Q: The target is a ChrR-like cupin domain-containing protein: MSNTTPSAREAADLAGQQLAAMPDSPVPPAIFVNVADIPWSSFPGHEHCAQFKLLRIDPATLGHTMLFRYRTGVGAHRHLGEVEILNLSPTGHWSYVGEGTSGPGDYTYEYAGSTHVAITENDEWGEALIISRGPLQMINEDGSPGFVVDAFAYYHAAAANNAVGHLPYPFTR

The starting design is a 72-residue minibinder: MTIHELRVKRIEELVDAGKFPSKEEIDELREEFSSLTDQEFYNTLSLFLLSGEKPSKESVRDVLRKVAPHVN

Computed backbone of the complex, before any changes:
């Protein structure tokens, strides 16, 4: 029977040996970043109402993870993948018309295909962590399908704000 | 039709409607940023589709200048 309580150093050495014996992984290494080091980004024309810090994108689903802040509502849109939202605001709130309201600390899950008009009026920026497993489909005023806001759009907007230093460029040239 | 193709088509529609920089202005920008692929170039132009306002050639150039180092 082996002695099964190794020191922290011995446990790290064993883990290192296990990793060295494994086949190479083709995936990029983990990303470690403090969000305070990421500049806020916006799409053109949205600087005063909605900003984001892009944390991760997925070229396979065209989804993303971001820290999001905004003061006014977002127009009608449909999520083409599932969305998870954690309200990180000290005081900020947002609502989906006819559904419900999120306040500080609230978690929201949205099914793929969810279609919403988000409204908010915050004196200070509200903030949320958003994990979206697909793009957003904007909906034009006449109800027709509008611009698809996908991982390409987020990456290029963040790049325009010099805010992608922690992210590999995700698209094949 | 891919998302890229839809973006190009939408931009071309706005150009024809006078709601985007002219075809000549876009061609000048395309040449200026020839190091970008078509997809990289039009992904950048498409950022202005969310604004609802006609961008100037200079506004588009400024964003292209900021994006190019990160994708090239």

Where do they meet?

A: The binder's third helix lies against target F43, P44, strand residues F147 and V149, and the helix bearing F152 and H156. Its fourth helix reaches target A159 and A160, while target D150 and R173 offer charged partners. All structures and outcomes here are computed, with no experimental check.

Q: One variant has I3P, L50F and V71A. Binder I3 grazes target V148, L50 contacts target F43, F147 and V149, and V71 meets target Y155 and Y169. Is binding poorer than at the start, as my colleague thinks?

A: Yes, it is predicted to be far poorer. F50 adds target H46, but A71 scarcely reaches the target, and binder R7 and S46 lose target F147, although R10 gains it. The lost packing may outweigh the gains.

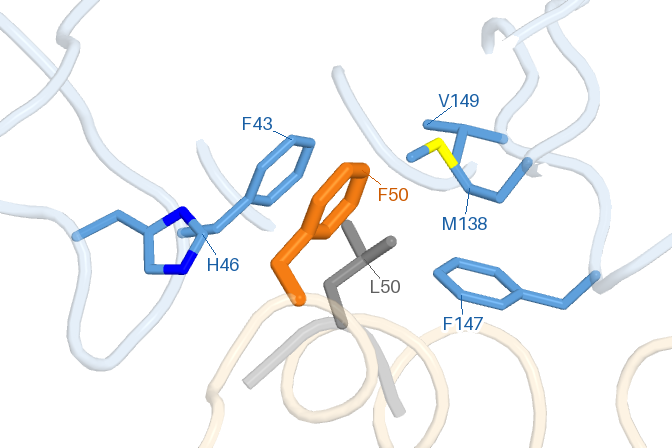
L50F is shown with target F43, H46, F147 and V149, with the old side chain gray, the new orange and the target's residues blue. These views use one predicted model apiece and draw its polar contacts as dashes; the description keeps to bonds found in a majority of the models.

Q: Binder E40 forms a salt bridge with target R173, N43 rests on target F152 and H156, and L49 on target F147. How would you characterise E40L, N43L and L49Q?

A: Predicted binding is severely impaired, and no reliable pose emerges. Removing a charge pair and putting a polar group beside an aromatic ring could both contribute.

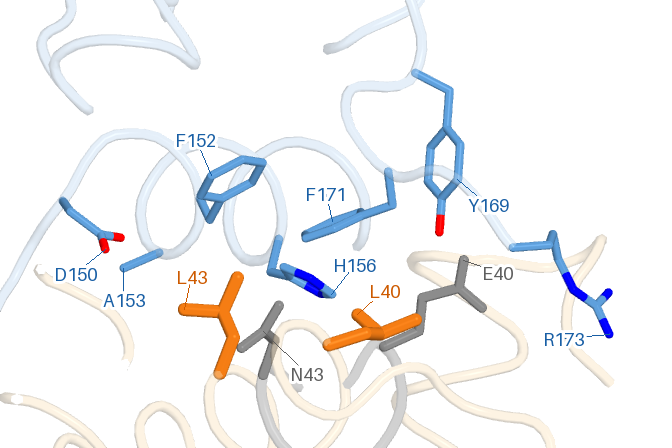
N43L and E40L are shown with target F152, H156 and R173.

Q: Q39L, E40T and L49I alter that same bridge and F147 contact, plus binder Q39, which touches target F152. Is binding better or worse?

A: Much worse, in the prediction. The binder's placement is uncertain, though threonine's inability to supply glutamate's charge is a plausible cause.

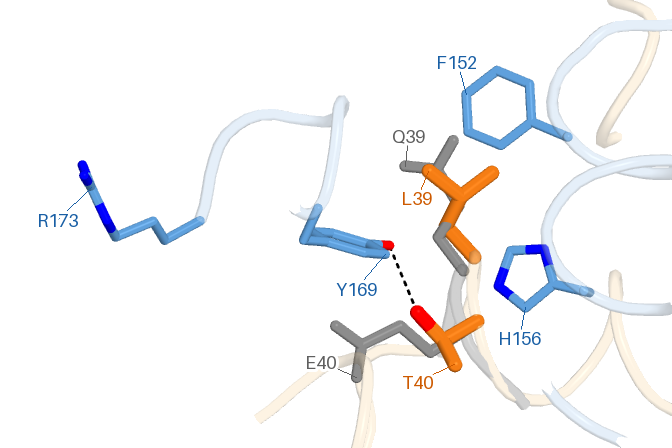
E40T and Q39L appear with target F152, H156, Y169 and R173.

Q: Binder L47 nestles among target F43, P44, A153, H156 and A157, while N72 brushes E40's partner, target R173. Do E40Q, L47N and N72D reduce affinity?

A: Yes, computed affinity drops sharply, with no dependable pose. Asparagine probably suits that largely nonpolar pocket poorly, since burying an amide costs it hydrogen bonds to water.

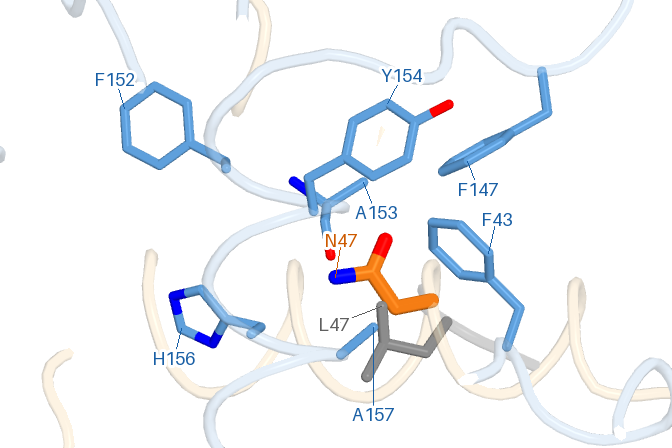
L47N is overlaid on the earlier pose, among target F43, A153, H156 and A157.

Q: Consider S35N, E53K and V71I. Binder S35's backbone hydrogen-bonds to target R173, E53 has no lasting contact, and V71 meets target Y155 and Y169. My colleague expects poorer binding. Do you?

A: No, predicted binding is stronger, so this becomes the best design so far and all three edits carry forward. N35 keeps the backbone bond, K53 stays off the interface, and I71 retains only target Y169. These contacts don't explain the gain.

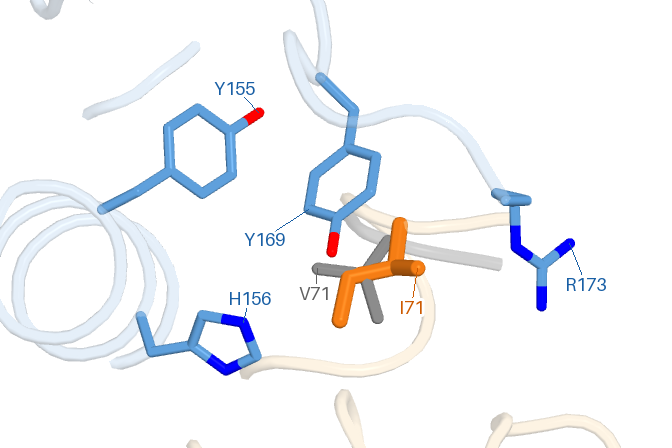
V71I is shown beside target Y155, H156, Y169 and R173.

Q: Binder S46 lies against target F147, L47 occupies its pocket, and F48 touches target P44. What is the outcome of S46N, L47F and F48Y?

A: Modelled binding is greatly impaired relative to the new best design, and the pose is unresolved. All three side chains grow, which may crowd this helix face.

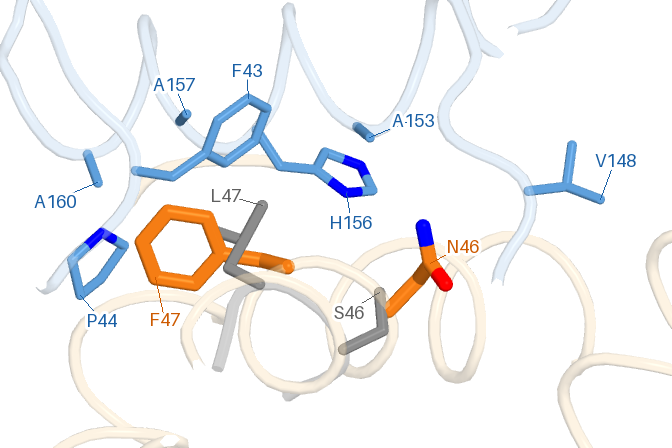
L47F and S46N appear with target F43, P44, A153 and H156.

Q: Binder I3 contacts target V148, V67 contacts target H156, A159 and A160, and L47 also meets that histidine. Do I3Q, L47D and V67Y leave binding better or worse?

A: It is expected to be far worse. No trustworthy pose results, but burying a charge at 47 is probably costly, and tyrosine may be too large against the target's alanines.

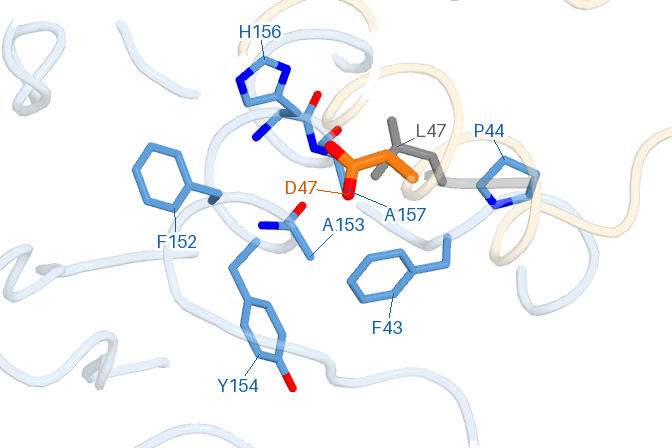
L47D is overlaid on the earlier pose, near target F43, P44, A153 and H156.

Q: Binder L6 has no stable partner, N43 touches target F152 and H156, and N72 now hydrogen-bonds to target R173. Do L6Q, N43T and N72R reduce affinity?

A: No, predicted affinity rises, and this variant is carried forward as the best design so far. T43 keeps both contacts, Q6 skims target V148, and R72 only brushes target Y169 and R173. Threonine's methyl group may suit the neighbouring rings, but no edit can be credited alone.

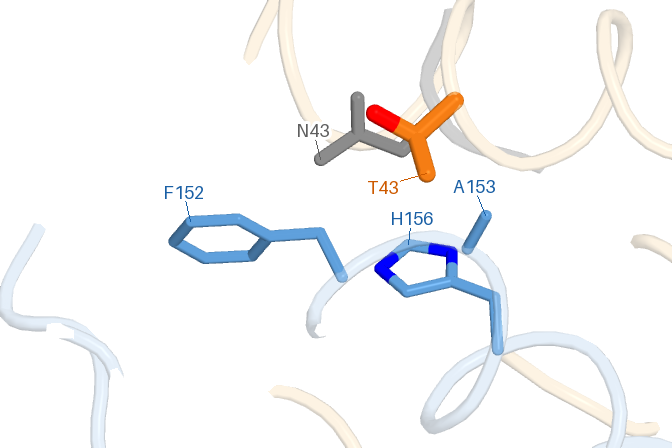
N43T is shown against target F152, A153 and H156.

Q: Take S46A, L47S and L50F. Binder S46 touches target F147, L47 fills its pocket, and L50 now contacts target F43, M138, F147 and V149. Is binding weaker, as my colleague suspects?

A: Yes, it is computed to be much weaker. A46 keeps its contact and F50 again adds target H46, but S47 loses target A153, H156 and A157. Serine likely leaves the pocket underfilled.

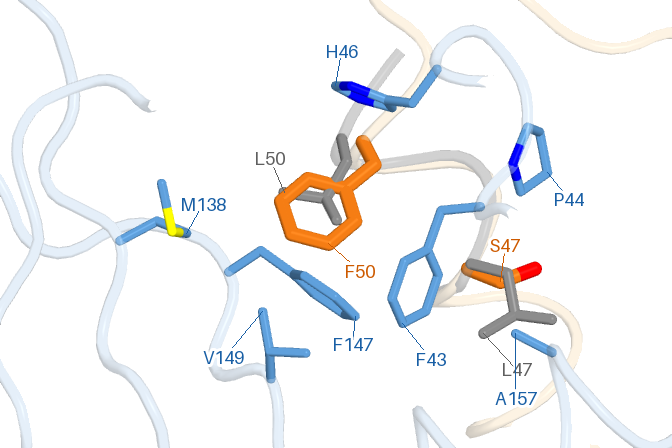
L50F and L47S appear with target F43, P44, H46 and F147.

Q: How do T37W, L50M and R72D fare? Binder T37 and R72 lightly touch target R173, and L50 covers the patch around target F147.

A: Predicted binding is badly impaired, with no clear placement. Flexible methionine may fit less snugly than leucine, though either loop edit could be responsible.

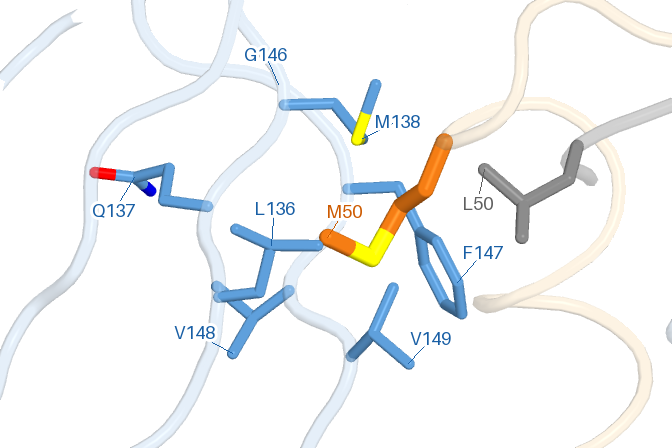
L50M is overlaid on the earlier pose, beside target M138, F147 and V149.

Q: Binder Q6 skims target V148, T44 hydrogen-bonds to target H156, and L49 leans on target F147. Tell me whether Q6E, T44V and L49F bind better or worse.

A: Far worse, by prediction. E6 stays peripheral and F49 keeps its partner, but V44 touches target H156 without the hydrogen bond, and binder L50 loses target V149. Despite some new contacts elsewhere, the missing hydroxyl may matter, since valine otherwise resembles threonine.

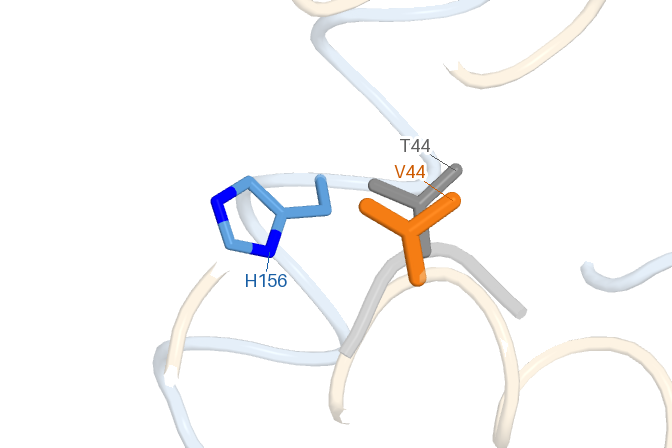
T44V is shown beside target H156.

Q: Binder R7 forms a salt bridge with target D150, L36 grazes target R173, and L50 sits on its nonpolar patch. Do R7S, L36I and L50M lower affinity?

A: Yes, modelled affinity falls steeply, and the pose is uncertain. Serine cannot replace the charge pair, although L50M is again a suspect.

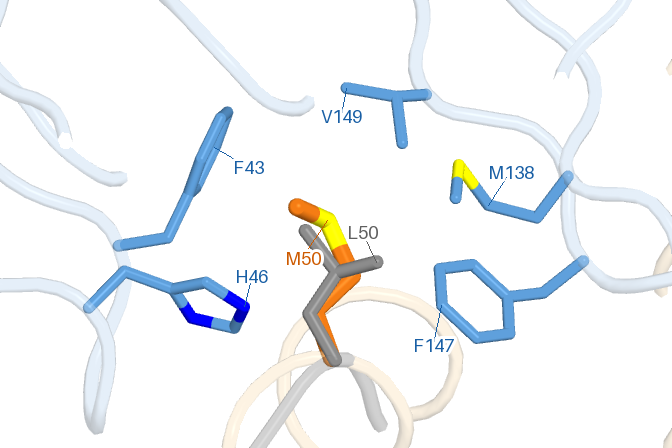
L50M appears with target F43, M138, F147 and V149.

Q: Binder I3 contacts target V148 and D150, S46 target F147, and I71 target Y169. My colleague thinks I3L, S46G and I71R weaken binding. Do you agree?

A: Yes, the predicted loss is large. L3 keeps target V148, G46 hardly reaches target F147, and binder H70 loses its hydrogen bond to target N162. R71 sits near target R173, suggesting repulsion, and glycine may loosen the helix.

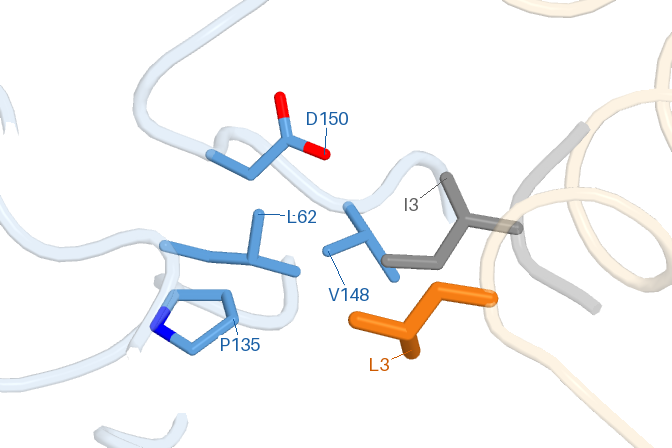
I3L is shown with target L62, P135, V148 and D150.

Q: Characterise I3F, L47M and V67I. Binder I3 lies on target V148 and D150, while L47 and V67 both meet the target helix around H156.

A: Computed binding is impaired, plainly but less drastically. F3 adds target L62, L80 and P135, I67 keeps valine's partners, and M47 loses target A153. Methionine may preserve much of the pocket's packing, but the added contacts bring no net gain.

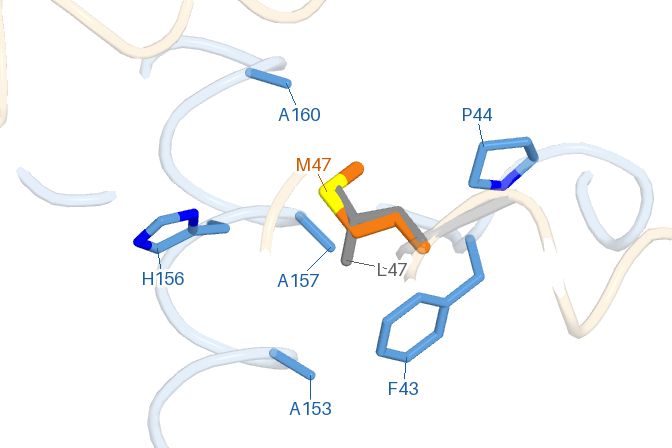
L47M appears among target F43, P44, A153, H156 and A157.

Q: Are I3K, S46G and L47Y better or worse? They replace the binder's contacts with target V148 and D150, with F147, and with the A153 pocket.

A: Much worse in predicted binding, without a credible pose. Tyrosine may overfill the pocket, while glycine offers no side chain for packing.

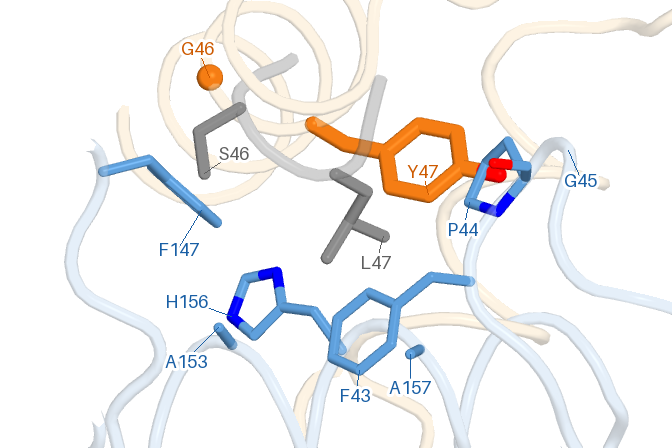
L47Y and S46G are overlaid on the earlier pose, near target F43, F147, A153 and H156.

Q: Which design comes out best overall?

A: The one carrying L6Q, S35N, N43T, E53K, V71I and N72R, which has a confidently modelled interface and is predicted to bind better than the start: MTIHEQRVKRIEELVDAGKFPSKEEIDELREEFSNLTDQEFYTTLSLFLLSGKKPSKESVRDVLRKVAPHIR

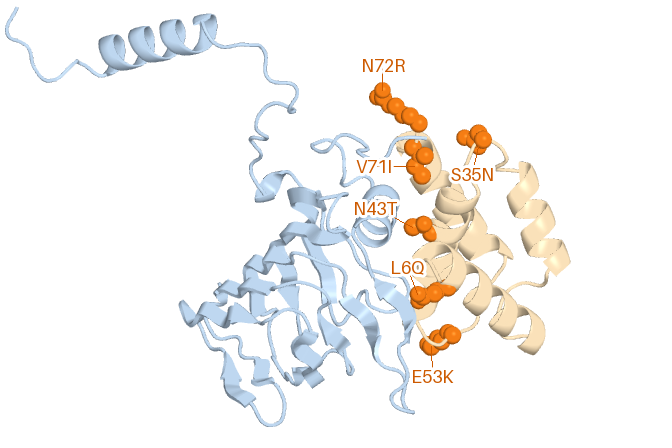
The whole complex shows the target in pale blue and the binder in pale orange, with side chains changed from the start as orange spheres.

Q: What does this target want from a binder?

A: Because the edits come in groups, lessons about single positions are inferences. The predictions favor a nonpolar core on the binder's third helix: L47 between target F43 and the H156 helix, and L50 against target M138, F147 and V149. Binder S46 and L49 also cover target F147, while aliphatic I3, V67 and I71 extend the packing.

Around that core, they favor retaining binder R7 opposite target D150, E40 opposite target R173, and hydrogen bonds from binder T44 to target H156 and from H70 to target N162. Threonine fits at binder position 43, beside target F152.

They disfavor variants with polar, charged or aromatic residues at binder position 47, and less strongly methionine. They also argue against phenylalanine or methionine at 50, glycine at 46, arginine at 71, and removing either salt bridge.